# Tuning a minibinder against a TipAS domain

The target is a TipAS antibiotic-recognition domain-containing protein from Bacillota, and the sequence shown may be just one domain of it. The site is mostly helical, mixing hydrophobic and polar side chains, with some loop residues alongside.

Target sequence: MNDTAMEAQSFNEDMVHFLQEGLSVNTPQVLDRVKEHLSFLESKGHPSTPQDFLNQTEFFITDDYHRNMLEQQQVGYSYYLNKVASNYLSNQ

Starting binder, 88 residues: NSEKRAKLKMNSLIIFAAAAVISLIKQGKIEVKDDILYFKEDGKVVAKMTIEEFPEEFKKRYPDVFTDEDKKDFEKLLKSMIKKLKKN

Predicted starting complex, target first:
């Protein structure tokens, strides 16, 4: 199994869990998990800047296919993830 | 929009979509039988597609950047992750 796909699965599960617990998008634990995700991608030769990540989450909201896949995991997740990405970029 | 799509890495989109499918299977929101993905809402099947058809929906959305090789890689990734999930 691709290590990057396994980490992406873990990242999604962690972010969905944070949303389900009601953690705000500015919670240090939430933002630290984003940092960990982006650091992992860099370590695998697929660097993603905070701006790249924000762009990805904006695409997830506008593209019905991806938006629905995120929303099926948890209602509100696609918008939560986008707000997390925005706040992460703002804190850099 | 096309400017934002130009900044996306296709392999990242494929990886996130595969991860989402696995998460939905673990939640019981997708059921897999005979290489068919059954999408469920409130316990009812509302859509179905084969593992081969799922990457093809990607091609329809990203025709300029999603190649036939990307489609084959996506199918292989999905099958591999689903097989690993069933062993555990």
């Amino acid at each position: 199994m691709n290590d990057t796909a396994m980490e992406a699965q873990s990242f999604n599960e962690d972010m969905v869990h944070f949303l389900q617990e009601g953690l705000s998008v500015n919670t240090p634990q939430v933002l630290d998990r984003v940092k960990e995700h982006l650091s992992f991608l860099e370590s695998k030769g697929h660097p993603s800047t905070p701006q790249d990540f924000l762009n990805q989450t904006e695409f997830f909201i506008t593209d019905d296919y991806h938006r629905n896949m995120l929303e099926q995991q948890q209602v509100g997740y696609s918008y939560y993830l986008n707000k997390v990405a925005s706040n992460y970029l703002s804190n850099q | 929009n096309s400017e934002k799509r130009a900044k996306l890495k296709m392999n990242s989109l494929i990886i996130f979509a595969a991860a989402a499918v696995i998460s939905l299977i673990k939640q019981g929101k997708i059921e897999v039988k005979d290489d068919i993905l059954y999408f469920k809402e409130d316990g009812k099947v509302v859509a179905k597609m084969t593992i081969e058809e799922f990457p093809e929906e990607f091609k329809k959305r990203y025709p300029d950047v999603f190649t036939d090789e990307d489609k084959k890689d996506f199918e292989k990734l999905l099958k591999s992750m689903i097989k690993k999930l069933k062993k555990n």

Every structure and outcome here is computed by a predictive model, and none is measured at the bench.

The binder's first helix supplies most of the starting contacts, running past target A5, A8, Q9, F60, M69 and Q73. Its second helix meets target Y65, and its third touches A5. Each trial changes the current lead, initially the starting binder, and is judged against it.

## Trial 1: K to M at position 7, L to V at 8, L to F at 24

Computed binding goes down, and the changes are dropped. Binder K7 and L8 have no stable contacts, while L24 rests against target Q72 and Q73. A rigid aromatic ring might fit poorly there, but the variant cannot be placed reliably, so the cause stays open.

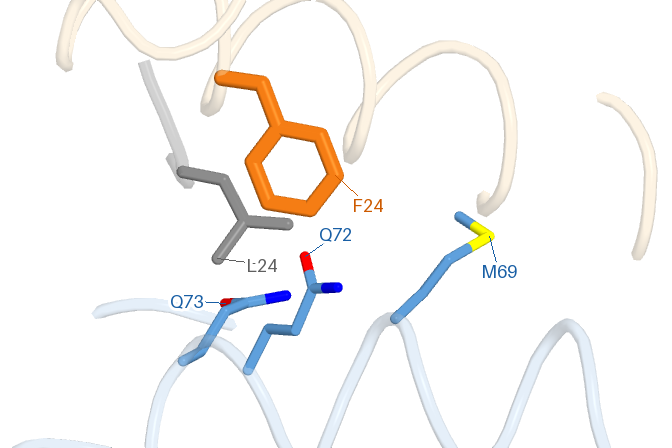
L to F at position 24 beside target M69, Q72 and Q73, with the old side chain gray, the new one orange and target residues blue. Only one of the repeated predictions is pictured each time, with dashes for its possible hydrogen bonds; some don't hold up in repeat predictions, and the text doesn't count them.

## Trial 2: F to A at position 16

Computed binding holds about steady, and the lead keeps its phenylalanine. The ring lies against target F11, N12 and F60, whereas alanine reaches only F60. The contacts do not explain why so large a truncation is tolerated.

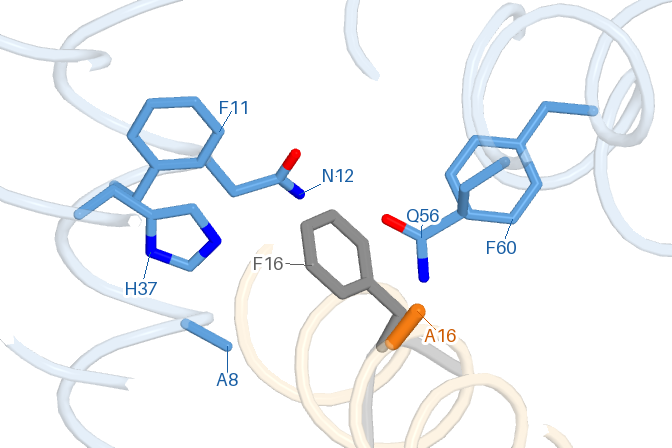
F to A at position 16, with target F11, N12 and F60.

## Trial 3: K to E at position 7

Reversing this charge is expected to make little difference, so the lead stands. Neither side chain in this part of the first helix holds a contact with the target, which probably explains the indifference.

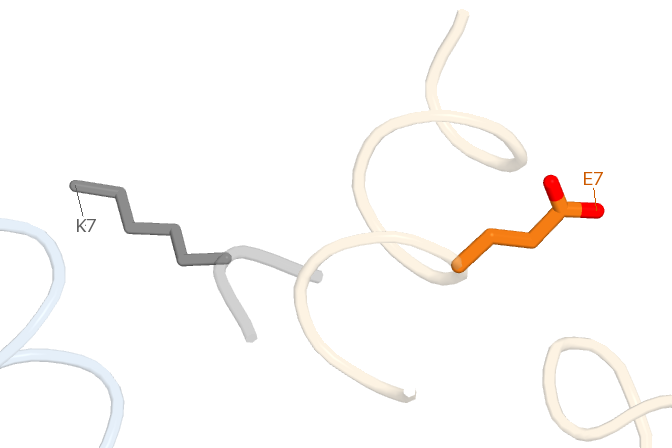
K to E at position 7, with the old binder laid onto the new pose and no target residue close enough to draw.

## Trial 4: I to Y at position 22, L to S at 24

This pair is expected to hurt and is set aside. In the lead's first helix, I22 touches target Q9 and L24 touches Q72 and Q73. Tyrosine adds bulk and serine removes nonpolar surface, but with no dependable pose, neither can be singled out.

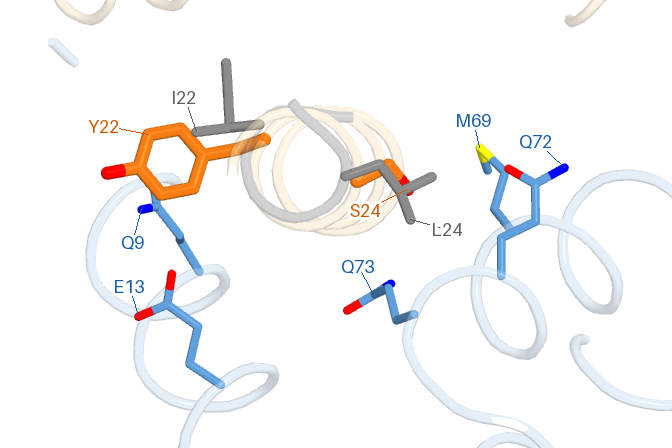
I to Y at position 22 and L to S at 24, laid onto the earlier pose near target Q9, Q72 and Q73.

## Trial 5: L to F at position 8, L to Q at 13, F to M at 54

Computed binding falls, leaving the lead in place. Binder L8 has no lasting partner, L13 meets target F59, and F54 meets target Y65 and M69. A polar glutamine may suit the F59 ring poorly, though the variant's placement is too uncertain to tell.

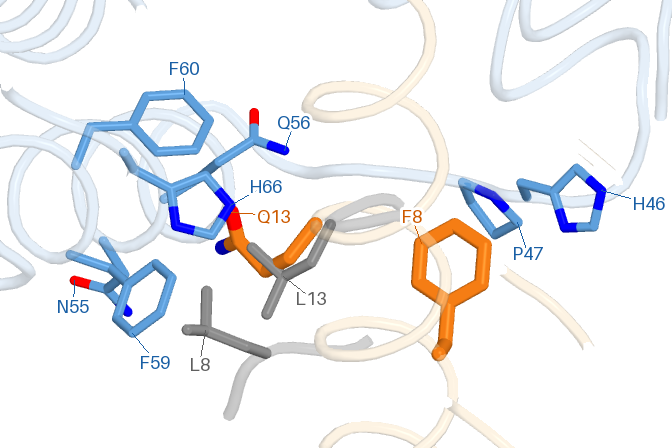
L to F at position 8 and L to Q at 13, near target H46, P47 and F59.

## Trial 6: K to H at position 4, Q to H at 27

The two histidines are expected to hurt and are not kept. Binder K4 makes no regular contact, while Q27, late in the first helix, touches target Q73. No trustworthy pose emerges to show which change matters.

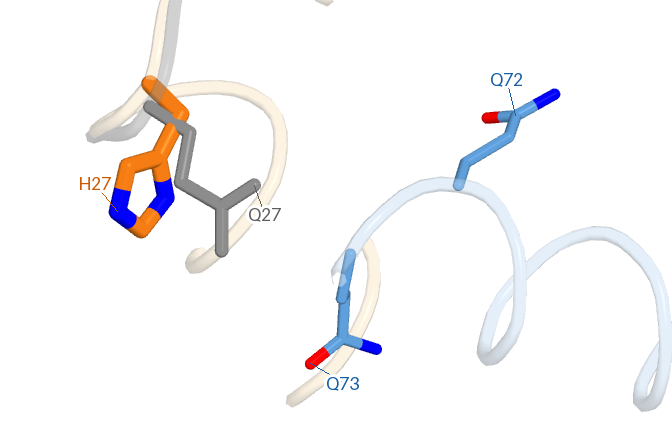
Q to H at position 27, beside target Q72 and Q73.

## Trial 7: F to M at position 54

Computed binding is essentially unchanged, and so the lead stays. Phenylalanine in the second helix covers target Y65 and M69, while methionine only grazes Y65. Binder L24 picks up M69, perhaps compensating. This change alone therefore seems unlikely to explain trial 5.

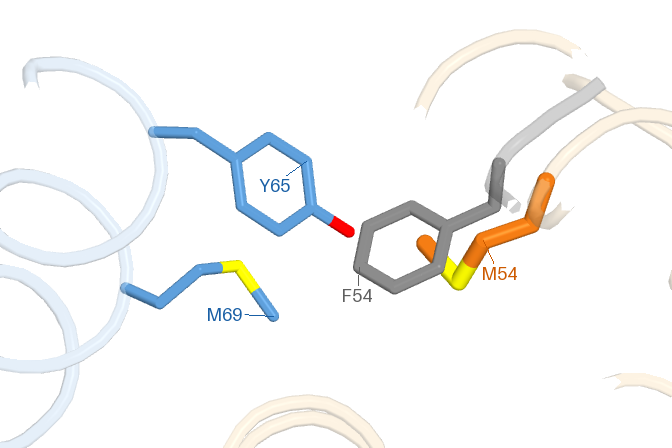
F to M at position 54, with target Y65 and M69.

## Trial 8: K to Q at position 29

Down goes computed binding, and the lysine stays. From a binder loop, K29 hydrogen bonds to the backbone of target Q72. Shorter, uncharged glutamine may not reproduce that bond, although the variant has no reliable pose to confirm this.

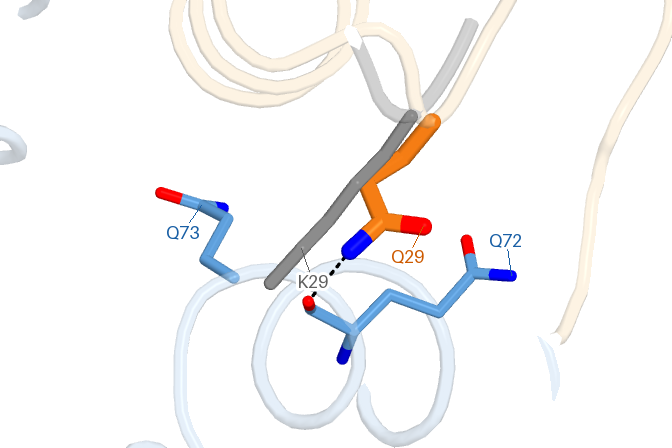
K to Q at position 29, near target Q72 and Q73.

## Trial 9: S to L at position 23

Computed binding goes up sharply, and this variant becomes the current lead. Serine touches only target Q73, whereas leucine reaches E13 and V16 too. Even polar residues offer nonpolar carbon along their side chains, and leucine probably covers surface that serine leaves exposed. It also favors a helix more than serine does.

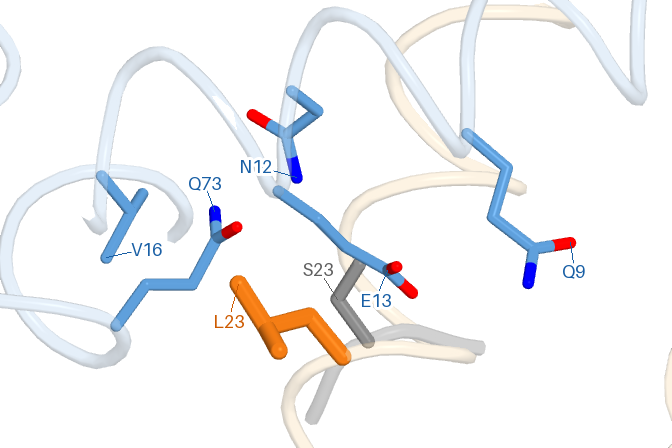
S to L at position 23, among target E13, V16 and Q73.

## Trial 10: A to G at position 19, F to L at 39, E to K at 41

These changes are expected to hurt badly and are discarded. Binder A19 sits against target Q9, while glycine only skims A5, A8, Q9 and N12. On the binder's second strand, positions 39 and 41 start without stable contacts, and afterward L39 just brushes target Q72. Lost packing at 19 is plausible, but this trial does not isolate it.

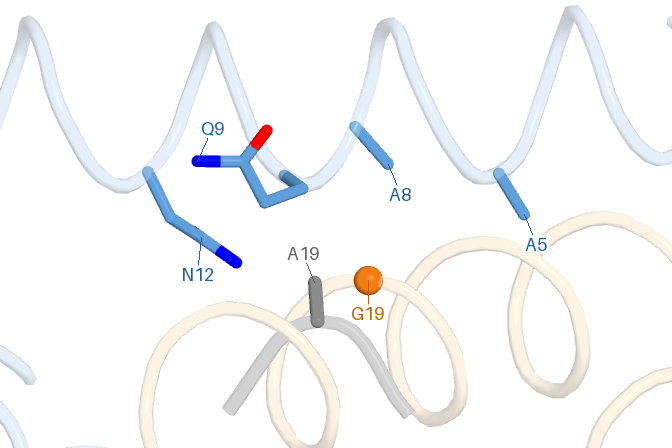
A to G at position 19, facing target A5, A8, Q9 and N12.

## Trial 11: L to E at position 8, I to T at 15, L to F at 77

Computed binding drops steeply, so the lead is retained. Binder L8 lacks a regular partner, but I15 lies on target T4 and A5, and L77 in the third helix also meets A5. Added polarity or bulk could disturb this patch, though the model cannot place the variant with confidence.

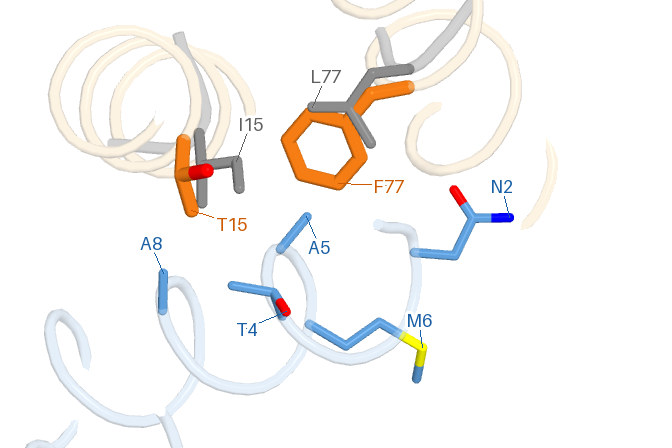
I to T at position 15 and L to F at 77, around target T4 and A5.

## Trial 12: A to L at position 20, E to R at 57

Together these are expected to help, and both enter the current lead. Alanine scarcely reaches target N12, M69 and Q73, whereas leucine settles against hydrophobic M69 and L70. In the second helix, arginine keeps glutamate's contact with target Y65 and adds a salt bridge to D63, replacing like charges with opposite ones.

The pose also shifts: binder N11 and I15 reach target H46, while binder L23 leaves V16 and Q73. Both changes make chemical sense, but the credit cannot be divided.

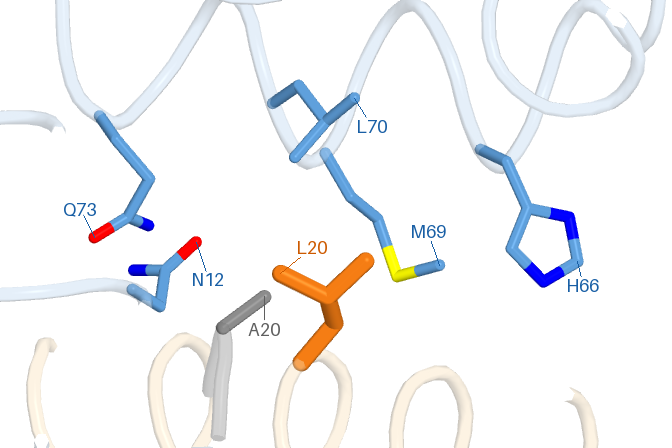
A to L at position 20, with target M69, L70 and Q73.

## Trial 13: A to G at position 19

By itself, this change sends computed binding far down, and alanine stays. Its methyl group fits against target A8 and Q9, where glycine makes only glancing contact. Glycine probably leaves a gap and loosens the helix, which could also account for trial 10.

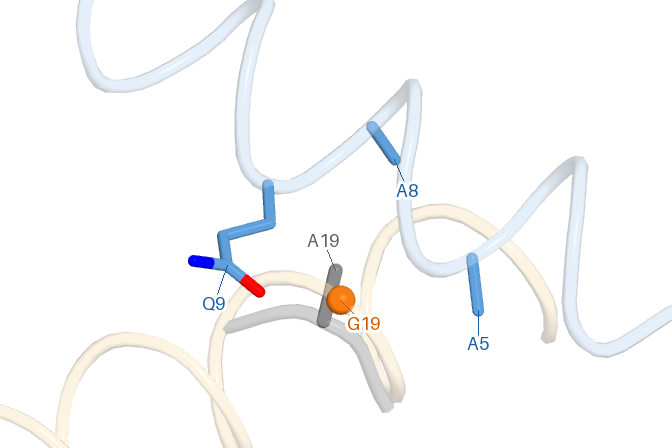
A to G at position 19, opposite target A5, A8 and Q9.

## Trial 14: L to S at position 23

Restoring serine is expected to hurt greatly, so leucine remains. Leucine now lies across target Q9, N12 and E13, while serine hardly touches Q9, N12 and Q73. With trial 9, this suggests that a larger nonpolar side chain matters here in either pose.

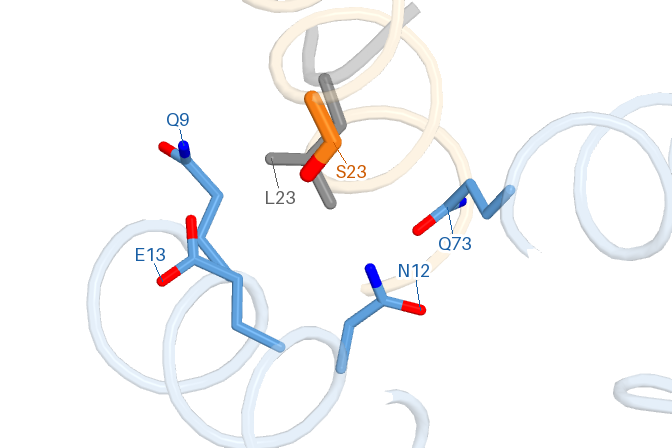
L to S at position 23, near target Q9, N12, E13 and Q73.

## Trial 15: K to R at position 40

Computed binding barely moves, and the change is not adopted. Both residues are long and positive, and both merely brush target Q72 from the second strand, so the target probably has little to tell them apart by.

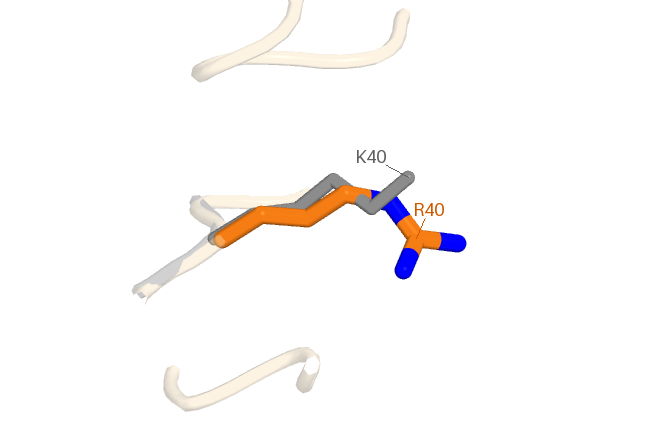
K to R at position 40, with no target residue close enough to draw.

## Trial 16: N to T at position 11, S to L at 12

A large fall in computed binding leaves the lead as it is. Binder N11 hydrogen bonds to target H46, and threonine keeps the contact but loses the bond. Leucine preserves the backbone hydrogen bond from position 12 to target Q56 and adds contacts with target L41, H46 and S48. Either the lost bond or crowding could be responsible; more contacts need not mean a better fit.

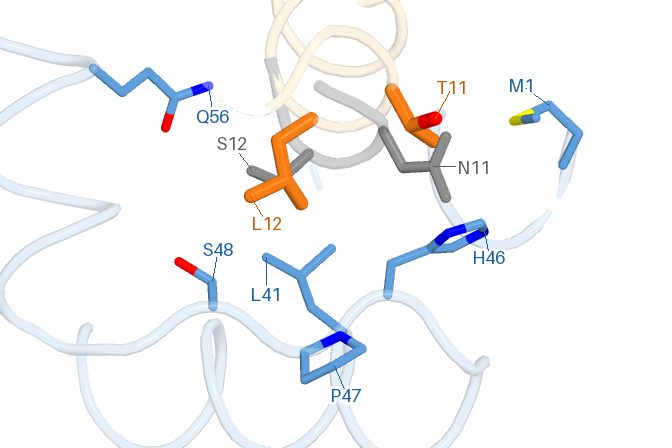
N to T at position 11 and S to L at 12, near target L41, H46, S48 and Q56.

## Trial 17: E to K at position 41, M to L at 81, K to N at 84

Computed binding goes up, and all three changes are kept. In the binder's third helix, L81 retains methionine's contact with target A5 and adds N2, while position 84 trades contact with target M1 for a faint touch on N2. Position 41 stays marginal, grazing target Q72 instead of N68. Closer packing at 81 is a reasonable explanation, but it is not tested alone.

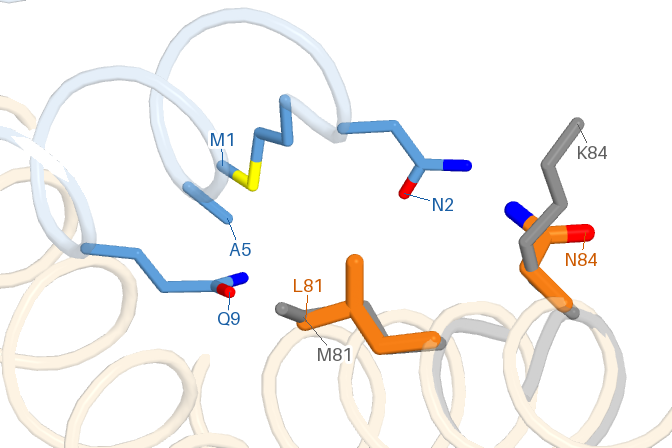
M to L at position 81 and K to N at 84, beside target M1, N2 and A5.

## The final design

The trial 17 variant is the best overall, with a confidently modelled interface and computed binding far above the start. It carries L20, L23, K41, R57, L81 and N84.

Final sequence: NSEKRAKLKMNSLIIFAAALVILLIKQGKIEVKDDILYFKKDGKVVAKMTIEEFPERFKKRYPDVFTDEDKKDFEKLLKSLIKNLKKN

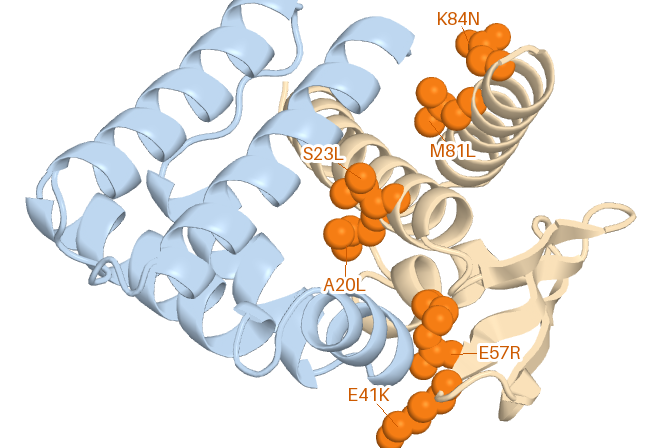
The final complex, with the target pale blue, the binder pale orange and side chains that differ from the start as orange spheres.

## What this target wants

The predictions favor a closely fitted first helix. The clearest preferences are leucine at binder position 23, across target Q9, N12 and E13, and alanine at 19, against target A8 and Q9. Lysine at 29, bonding to the backbone of target Q72, is also preferred over glutamine.

With support only from grouped changes, they favor leucine at 20 for target M69 and L70, arginine at 57 for target D63, and leucine at 81 for target N2 and A5. Similarly tentative is keeping binder N11 and S12 beside target H46 and Q56, and hydrophobic residues at 13, 15 and 24.

Binder positions 7, 16, 40 and 54 tolerate the single changes tried. The predictions argue against glycine at 19, serine at 23, and pairing threonine at 11 with leucine at 12.